Designing an antibody Fv against a polar loop of a DUF5678 protein

The chemical problem at this site is how to grip a largely polar loop, where charged and amide side chains surround a pair of phenylalanines. Taking such groups out of water is costly unless the binder offers them new partners. The target is a DUF5678 domain-containing protein from Planctomycetia, possibly just one domain of it. Nothing here rests on measured binding data: structures and effects are all predicted.

Target: MSEYELNQQAAEQIRRDFKLGDQRFQNGQCVALLDGKVIAVKENMAEALKALRTVDSTPDRGMLVTVTAPAVDVIR

Starting Fv: VH: QVQLQQSGAELMKPGASVKISCKATGYTFTDYFMEWVKQRPGHGLEWIGEIIPIKGITHYNEKFKGKATFTADKSSNTAYMQLSSLTSEDSAVYYCARVDSKLDLAIGYWGQGTSVTVSS VL: DIKMTQSPSSMYASLGERVTITCKASQDVDKYVNWFQQKPGKSPKTLIYRSSKLMDGVPSRFSGSGSGQDYSLTISSLEYEDMGIYYCLQGLYDPVTFGSGTKLEIK

A model of the two together, with the target as the first chain:
Amino acid sequence: MSEYELNQQAAEQIRRDFKLGDQRFQNGQCVALLDGKVIAVKENMAEALKALRTVDSTPDRGMLVTVTAPAVDVIR
Amino acid sequence: QVQLQQSGAELMKPGASVKISCKATGYTFTDYFMEWVKQRPGHGLEWIGEIIPIKGITHYNEKFKGKATFTADKSSNTAYMQLSSLTSEDSAVYYCARVDSKLDLAIGYWGQGTSVTVSS
Amino acid sequence: DIKMTQSPSSMYASLGERVTITCKASQDVDKYVNWFQQKPGKSPKTLIYRSSKLMDGVPSRFSGSGSGQDYSLTISSLEYEDMGIYYCLQGLYDPVTFGSGTKLEIK
């Protein structure tokens, strides 16, 4: 399973359950994922990105997730 | 101001079921998780689990699976916990409590408690 | 489950004394620690969240500190109204777990 697929599965579970494994999440948190694992939880995306790049500076690695209640934020 | 008003004390017989209510006021009910906690002298405090009212998602402490069932009524801003097949081990004070996202997953507010007494 | 080892289990202190209560988590809980007070016959009242942040309306004589596995609650100058039982809890991991409590009695 690719890193992207691992991160995508983790992100989907966090948004669906507000939990990944035993770790709990709350509405409004911003999560940084690497290799399908939570490496940081921050108040906003800028802080989550900074934390991600501190752990691994590679530009294309990792995934950022906003933990939100089911609401449509953006319509194209 | 946030308030969690729980239903009154219950005197129950073994084998019965009881449903405790927790009415929330002073905030948007669907924005926050509702926790349930058991307090019994000599056994400390135990997290029973939580309900996430916006989707009805529930998480139970493994110790309470099959014992406790959570529901919520969004129209009345009320969370419920049902305890089934009551035994003397279920005699306790039960709290509802709100987890607050602005308080970093903290239990920020507690209900006044509901005493359940199971007598033989 | 994360074990929260709280100490001491009870203590006596005089008015105006500095009081410190500790809580050790069995693993890193990343400052997701509450401290709350419970007076006899009353519901809990949360004092501190995220290890060191004070809830609104809580007197500034209360403070919290800690990171990783080691956390503490301090009352800088004990007042009569501070008598009660103090608990820590961790909220990062399911199940949420509590310390066993510290009974604070005033001489």

Numbering is sequential along each chain, not by an antibody scheme. Binder residues carry VH or VL, and unprefixed residues belong to the target. At the start, VH E35 and VH E50 form salt bridges with R24, while VL G91 and VL L92 hydrogen-bond to it through their backbones. VL D94 pairs with K19, and VH F33 and VH I52 lie against F18. Each trial is compared with the parent, the best design up to that point.

The first trial combines three VH mutations: F to Q at position 33, K to M at position 55 and L to N at position 105. Predicted affinity increases, and this becomes the parent. Where VH F33 rested on F18, F25 and Q26, glutamine hydrogen-bonds to Q26 and the backbone of F25 and N27. VH M55 meets F18 and A69, whereas lysine met P70. VH N105 gives up leucine's packing on R24 and F25, keeps Q26 and bonds to Q29. Nearby, VH D31 and VH I54 reach N27, and VH I54 also finds F18. Matching polar with polar and greasy with greasy plausibly helps, though no single mutation can take the credit.

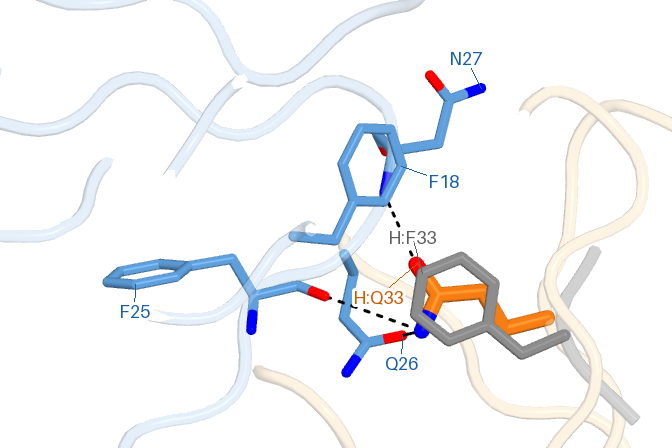
VH F to Q at position 33 beside F18, F25, Q26 and N27, with the old side chain gray, the new one orange and target residues blue. Dashes in these pictures mark polar contacts in a single prediction; the text counts only contacts that most of the models share.

Next, K to R at VH position 102 is predicted to be neutral, so the parent stays. Lysine only grazes E43, while arginine bonds to the N27 backbone and uses its own backbone to reach Q29. VH L103 picks up K42 and E43, but VH S101 loses N27 and Q29. The loop seems to exchange contacts without net profit.

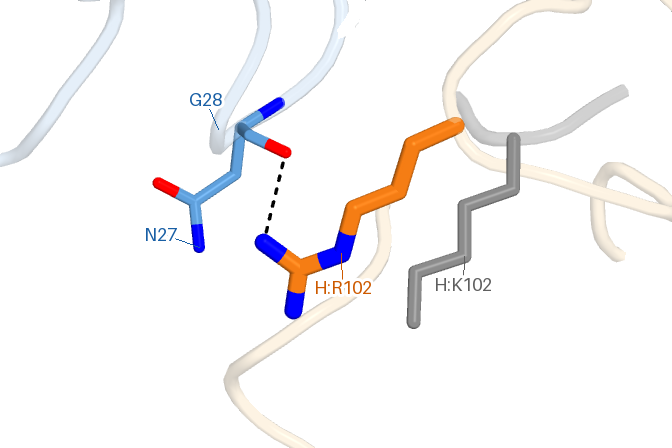
VH K to R at position 102, with N27 and G28.

H to Q at VH position 59 gives a large predicted loss. Histidine, in CDR-H2, bonds to the D17 backbone and lies against K19. Glutamine keeps the D17 bond and hydrogen-bonds to K19, while VH I54 slips off F18 and N27. Perhaps the flat ring provides a fit that a flexible amide cannot.

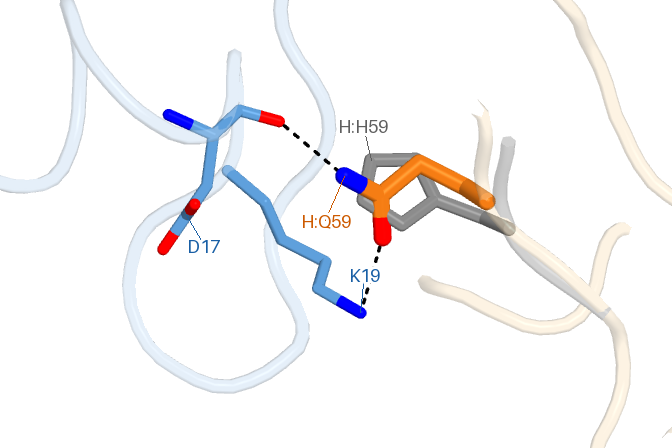
VH H to Q at position 59, with D17 and K19.

The fourth trial makes D to N at VH position 31, M to I at VH position 55 and Y to V at VL position 93. Predicted affinity is essentially unchanged, and the parent is kept. VH residue 31 bonds to N27 through its backbone either way. VH I55 retains F18 and A69 and adds D17, as its neighbors lose contacts with D17 and A69. VL V93 holds D22 but lets go of Q23. These positions appear to have some latitude.

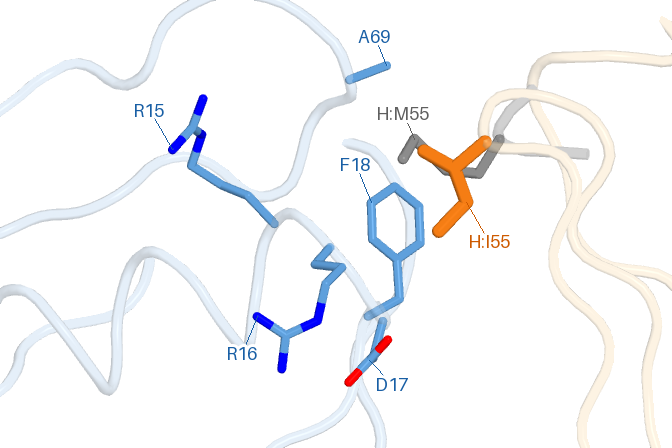
VH M to I at position 55, with R15, R16, D17, F18 and A69.

Y to P at VL position 93 is predicted to be strongly deleterious. The tyrosine lies against D22 and Q23, but the proline variant cannot be placed reliably on the target. Since valine was tolerated in the previous combination, I suspect the backbone: proline could distort CDR-L3 just where the flanking residues make main-chain bonds to R24 and D22.

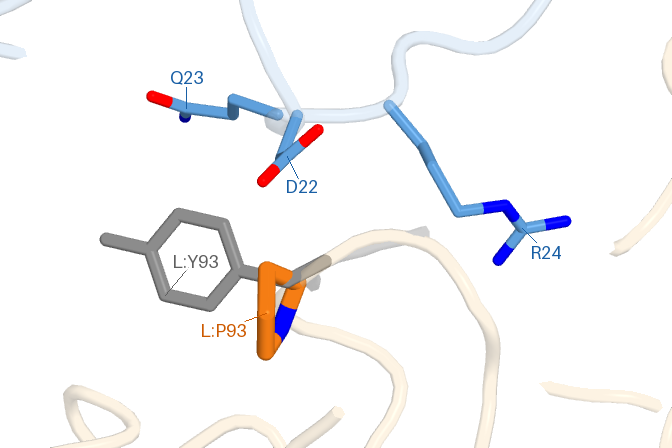
VL Y to P at position 93, with the variant laid onto the earlier design's pose beside D22, Q23 and R24.

With H to R at VH position 59, predicted affinity decreases sharply. Arginine preserves both the D17 backbone bond and the packing on K19, but brings a positive charge close to that lysine. Repulsion may contribute, although uncharged glutamine also fared badly, so loss of the ring is the shared suspect.

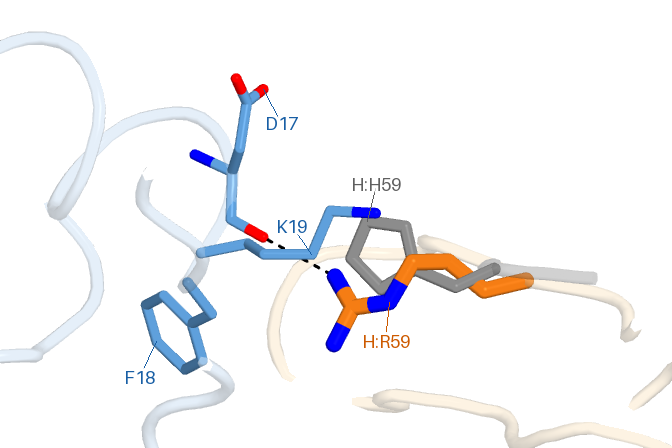
VH H to R at position 59, with D17, F18 and K19.

Trial seven joins I to M at VH position 52 with G to N at VL position 91 and D to T at VL position 94. The predicted loss is large. In the parent, these residues respectively touch F18, bond to R24 and form the salt bridge with K19. The variant has no dependable modelled arrangement, so removal of the acid or crowding near R24 remain guesses.

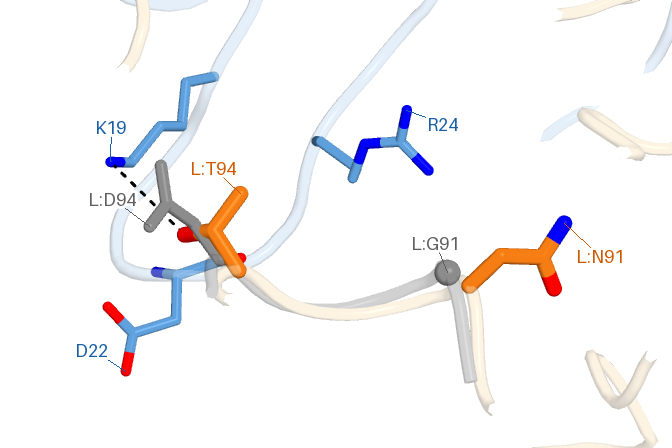
VL D to T at position 94 and G to N at position 91, with K19, D22 and R24.

G to A at VH position 108, together with D to N at VL position 94 and V to P at VL position 96, also lowers predicted affinity greatly. VH residue 108 has no lasting target contact in either form, and VL P96 meets R24 as valine did. VL N94 keeps the backbone bond to D22 and gains a bond to R24, but abandons K19. VH Q33 and VH I54 also lose N27. The missing salt bridge is one candidate cause, and altered loop shape is another.

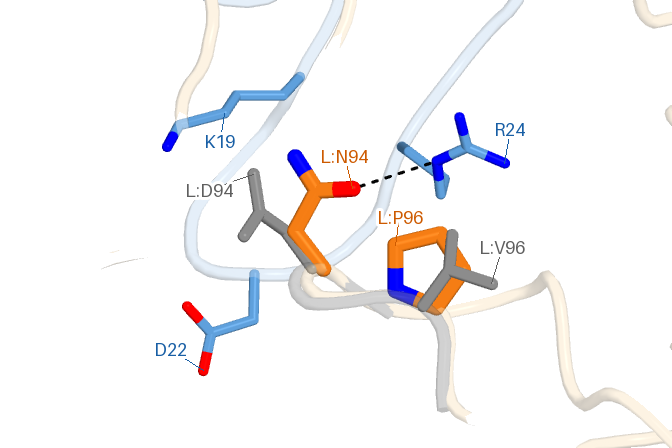
VL D to N at position 94 and V to P at position 96, with K19, D22 and R24.

For H to N at VH position 59, the result is a steep predicted loss. The shorter amide hardly reaches D17 or K19, both of which histidine engages, and VH I54 again leaves F18 and N27. Taken with glutamine and arginine, this suggests that the spot needs histidine's particular reach and shape as well as its hydrogen bond.

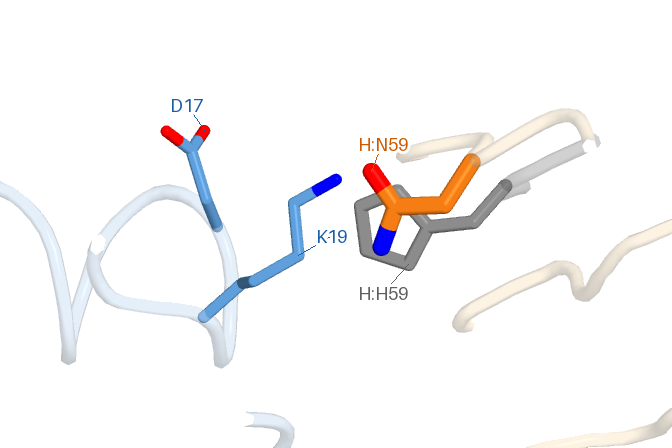
VH H to N at position 59, with D17 and K19.

L to N at VH position 103 is predicted to be deleterious. The leucine has no stable hold on the target, and asparagine merely brushes G28, Q29 and E43. However, VH Q33, VH I54 and VH S101 all lose their contacts with N27. The effect is probably indirect, through the way CDR-H3 sits.

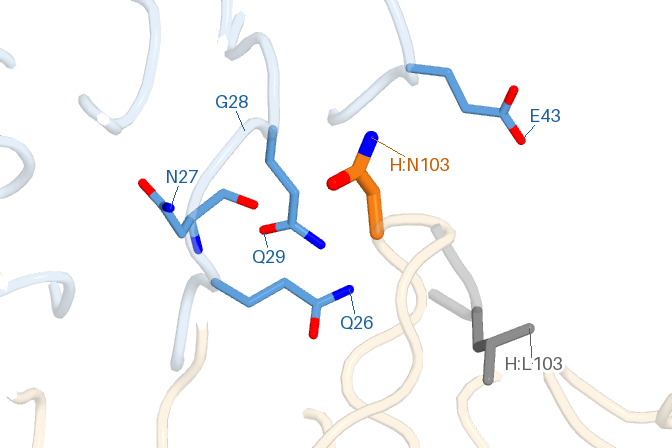
VH L to N at position 103, with the old binder laid onto the new pose beside Q26, N27, G28, Q29 and E43.

Trial eleven makes S to M at VH position 101, K to R at VH position 102 and Y to H at VL position 93. Predicted affinity falls a long way. The parent's serine fits against Q26 and Q29 and bonds to the N27 backbone, while the variant yields no trustworthy complex. The arginine was neutral alone, which points toward methionine's bulk, the VL histidine or the combination.

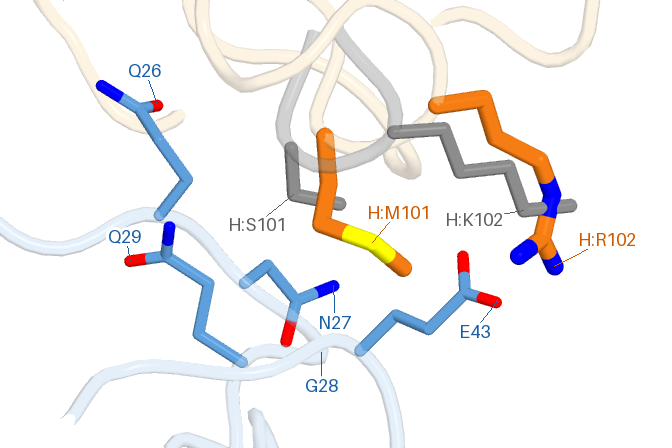
VH S to M at position 101 and K to R at position 102, with Q26, N27, G28, Q29 and E43.

Combining S to Y at VH position 101 with Y to N at VL position 93 and D to N at VL position 94 brings a predicted loss. VH Y101 spreads over Q26, G28 and Q29 but lacks serine's bond to N27. VL N93 drops Q23, VL N94 trades the K19 salt bridge for a bond to R24, and VL G91 loses its own R24 bond. The added aromatic surface apparently cannot make up for these polar losses.

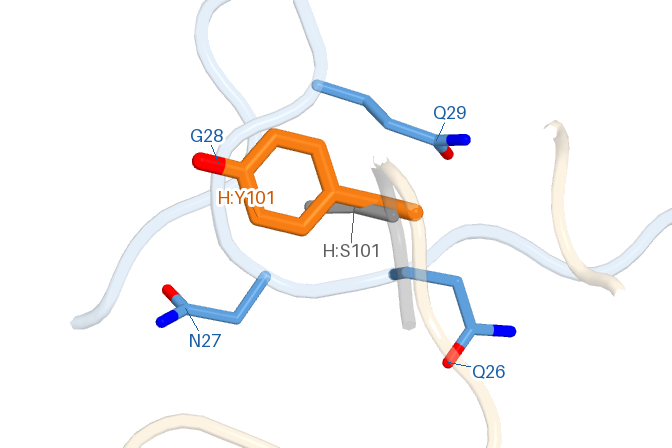
VH S to Y at position 101, with Q26, N27, G28 and Q29.

Then come D to N at VH position 31, N to F at VH position 105 and L to I at VL position 92. The set is predicted to be neutral and is not carried forward. VH F105 covers R24, F25, Q26 and Q29 in place of asparagine's bond to Q29. VH N31 drifts from N27, and VH Q33 loses its bonds to Q26 and N27. VL I92 keeps leucine's Q23 packing and R24 backbone bond. Broader packing may roughly offset the lost hydrogen bonds.

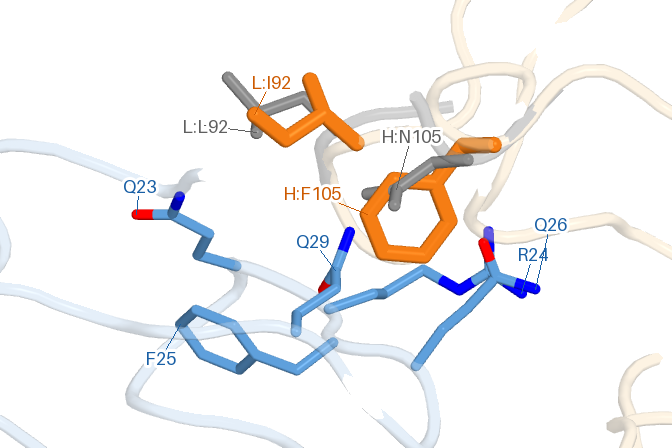
VH N to F at position 105 and VL L to I at position 92, with Q23, R24, F25, Q26 and Q29.

Predicted affinity decreases with D to A at VH position 31, S to T at VH position 101 and D to V at VL position 94. VH A31 keeps the backbone bond to N27, but VH T101 touches only Q26, losing N27 and Q29. VL V94 still meets K19, R24 and the D22 backbone, yet cannot form a salt bridge. Every design lacking this aspartate has done worse, though always with other mutations present.

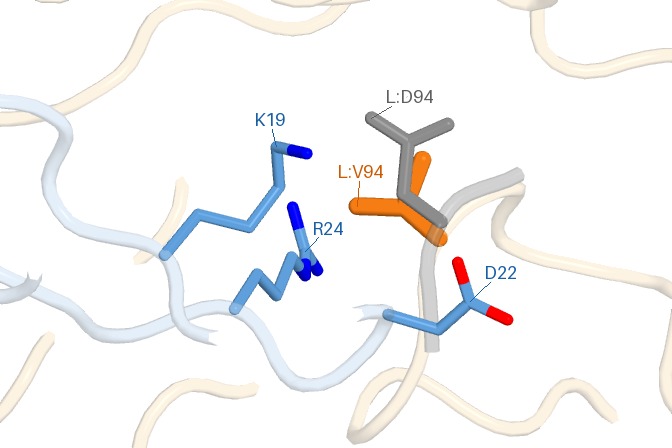
VL D to V at position 94, with K19, D22 and R24.

Trial fifteen pairs I to F at VH position 57 with L to I at VL position 92 and Y to N at VL position 93, for a large predicted loss. The original residues lie against D17 on the VH side and D22 to R24 on the VL side. No credible bound position emerges for the variant. Both VL mutations appeared earlier in designs that could be placed, so the new ring may crowd D17, but it is not tested alone.

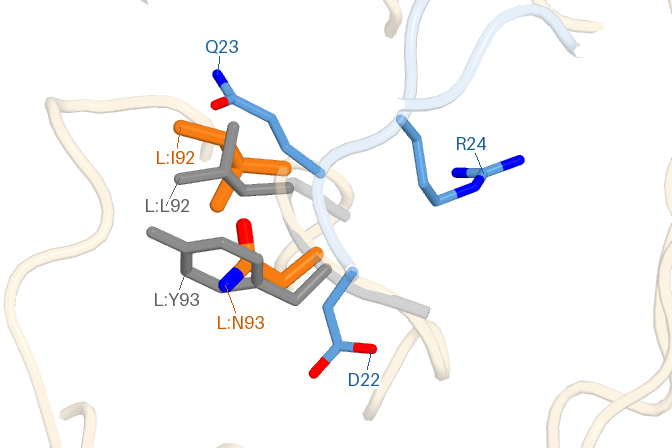
VL L to I at position 92 and Y to N at position 93, with D22, Q23 and R24.

S to G at VH position 101 is predicted to be beneficial, and the variant becomes the parent. Serine's packing on Q26 and Q29 and its bond to N27 give way to a hydrogen bond from the glycine backbone to Q29. Removing the side chain probably lets the main chain approach more comfortably. That fits the losses in combinations carrying threonine, methionine or tyrosine here.

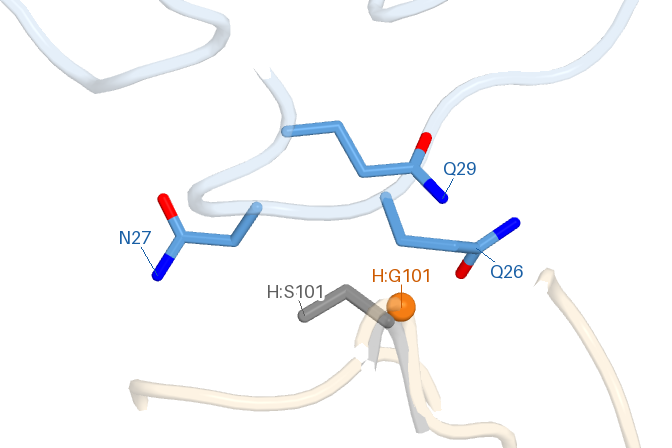
VH S to G at position 101, with Q26, N27 and Q29.

On that parent, Q to L at VH position 33, N to S at VH position 105 and G to A at VL position 91 are predicted to be highly deleterious. The original residues bond along R24 to N27 and to Q29, and the variant's placement is too uncertain to describe. Leucine cannot make glutamine's side-chain bonds, serine has less reach than asparagine, and alanine adds bulk beside R24. Any of these could matter.

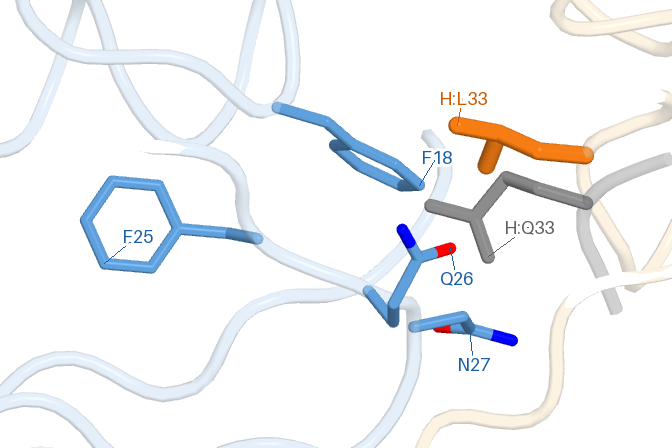
VH Q to L at position 33, with F18, F25, Q26 and N27.

Q to G at VH position 33, P to I at VH position 53 and L to F at VL position 92 produce a predicted gain and are carried forward. VH G33 gives up glutamine's hydrogen bonds and scarcely meets Q26, which now bonds to VH E50. VH residue 53 stays off the target, while VH I57 and VH H59 gain F18. VL F92 keeps the Q23 packing and R24 backbone bond, though VL Y93 loses Q23. The freed space may let CDR-H2 settle closer, but the contributions cannot be separated. Evidently the glutamine's bonds are dispensable in this setting.

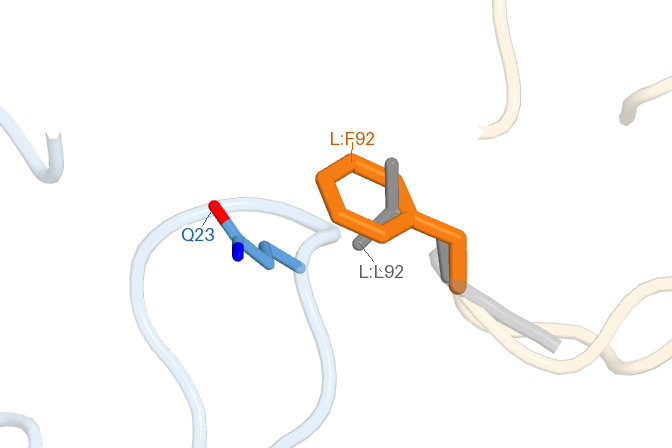
VL L to F at position 92, with Q23.

That design is the best overall, with a confidently modelled interface and a large predicted gain over the start. It differs by VH G33, I53, M55, G101 and N105, plus VL F92.

Final Fv: VH: QVQLQQSGAELMKPGASVKISCKATGYTFTDYGMEWVKQRPGHGLEWIGEIIIIMGITHYNEKFKGKATFTADKSSNTAYMQLSSLTSEDSAVYYCARVDGKLDNAIGYWGQGTSVTVSS VL: DIKMTQSPSSMYASLGERVTITCKASQDVDKYVNWFQQKPGKSPKTLIYRSSKLMDGVPSRFSGSGSGQDYSLTISSLEYEDMGIYYCLQGFYDPVTFGSGTKLEIK

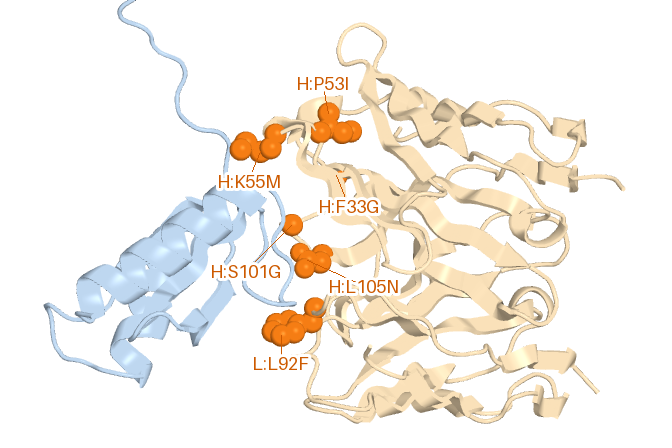
The whole final complex, with the target pale blue, the binder pale orange and side chains that differ from the start as orange spheres.

The predictions favor a binder that surrounds R24 with acids at VH positions 35 and 50, neither varied here, and with backbone bonds from VL positions 91 and 92. They favor aspartate at VL position 94 facing K19 and, most clearly, histidine at VH position 59 against D17 and K19. F18 and A69 suit the nonpolar side chains of CDR-H2, at VH positions 52, 54, 55 and 57. Along Q26 to Q29, the preference is for little bulk and well-placed polar groups: glycine at VH position 101, glycine at VH position 33 alongside its companion mutations, and asparagine at VH position 105, although phenylalanine there is tolerated in one combination.

The modelled results argue against replacing VH H59, putting proline at VL position 93 or swapping VH L103 for asparagine. Less firmly, since the evidence comes from combinations, they discourage removing the charge at VL position 94 and enlarging VL position 91 or VH position 101.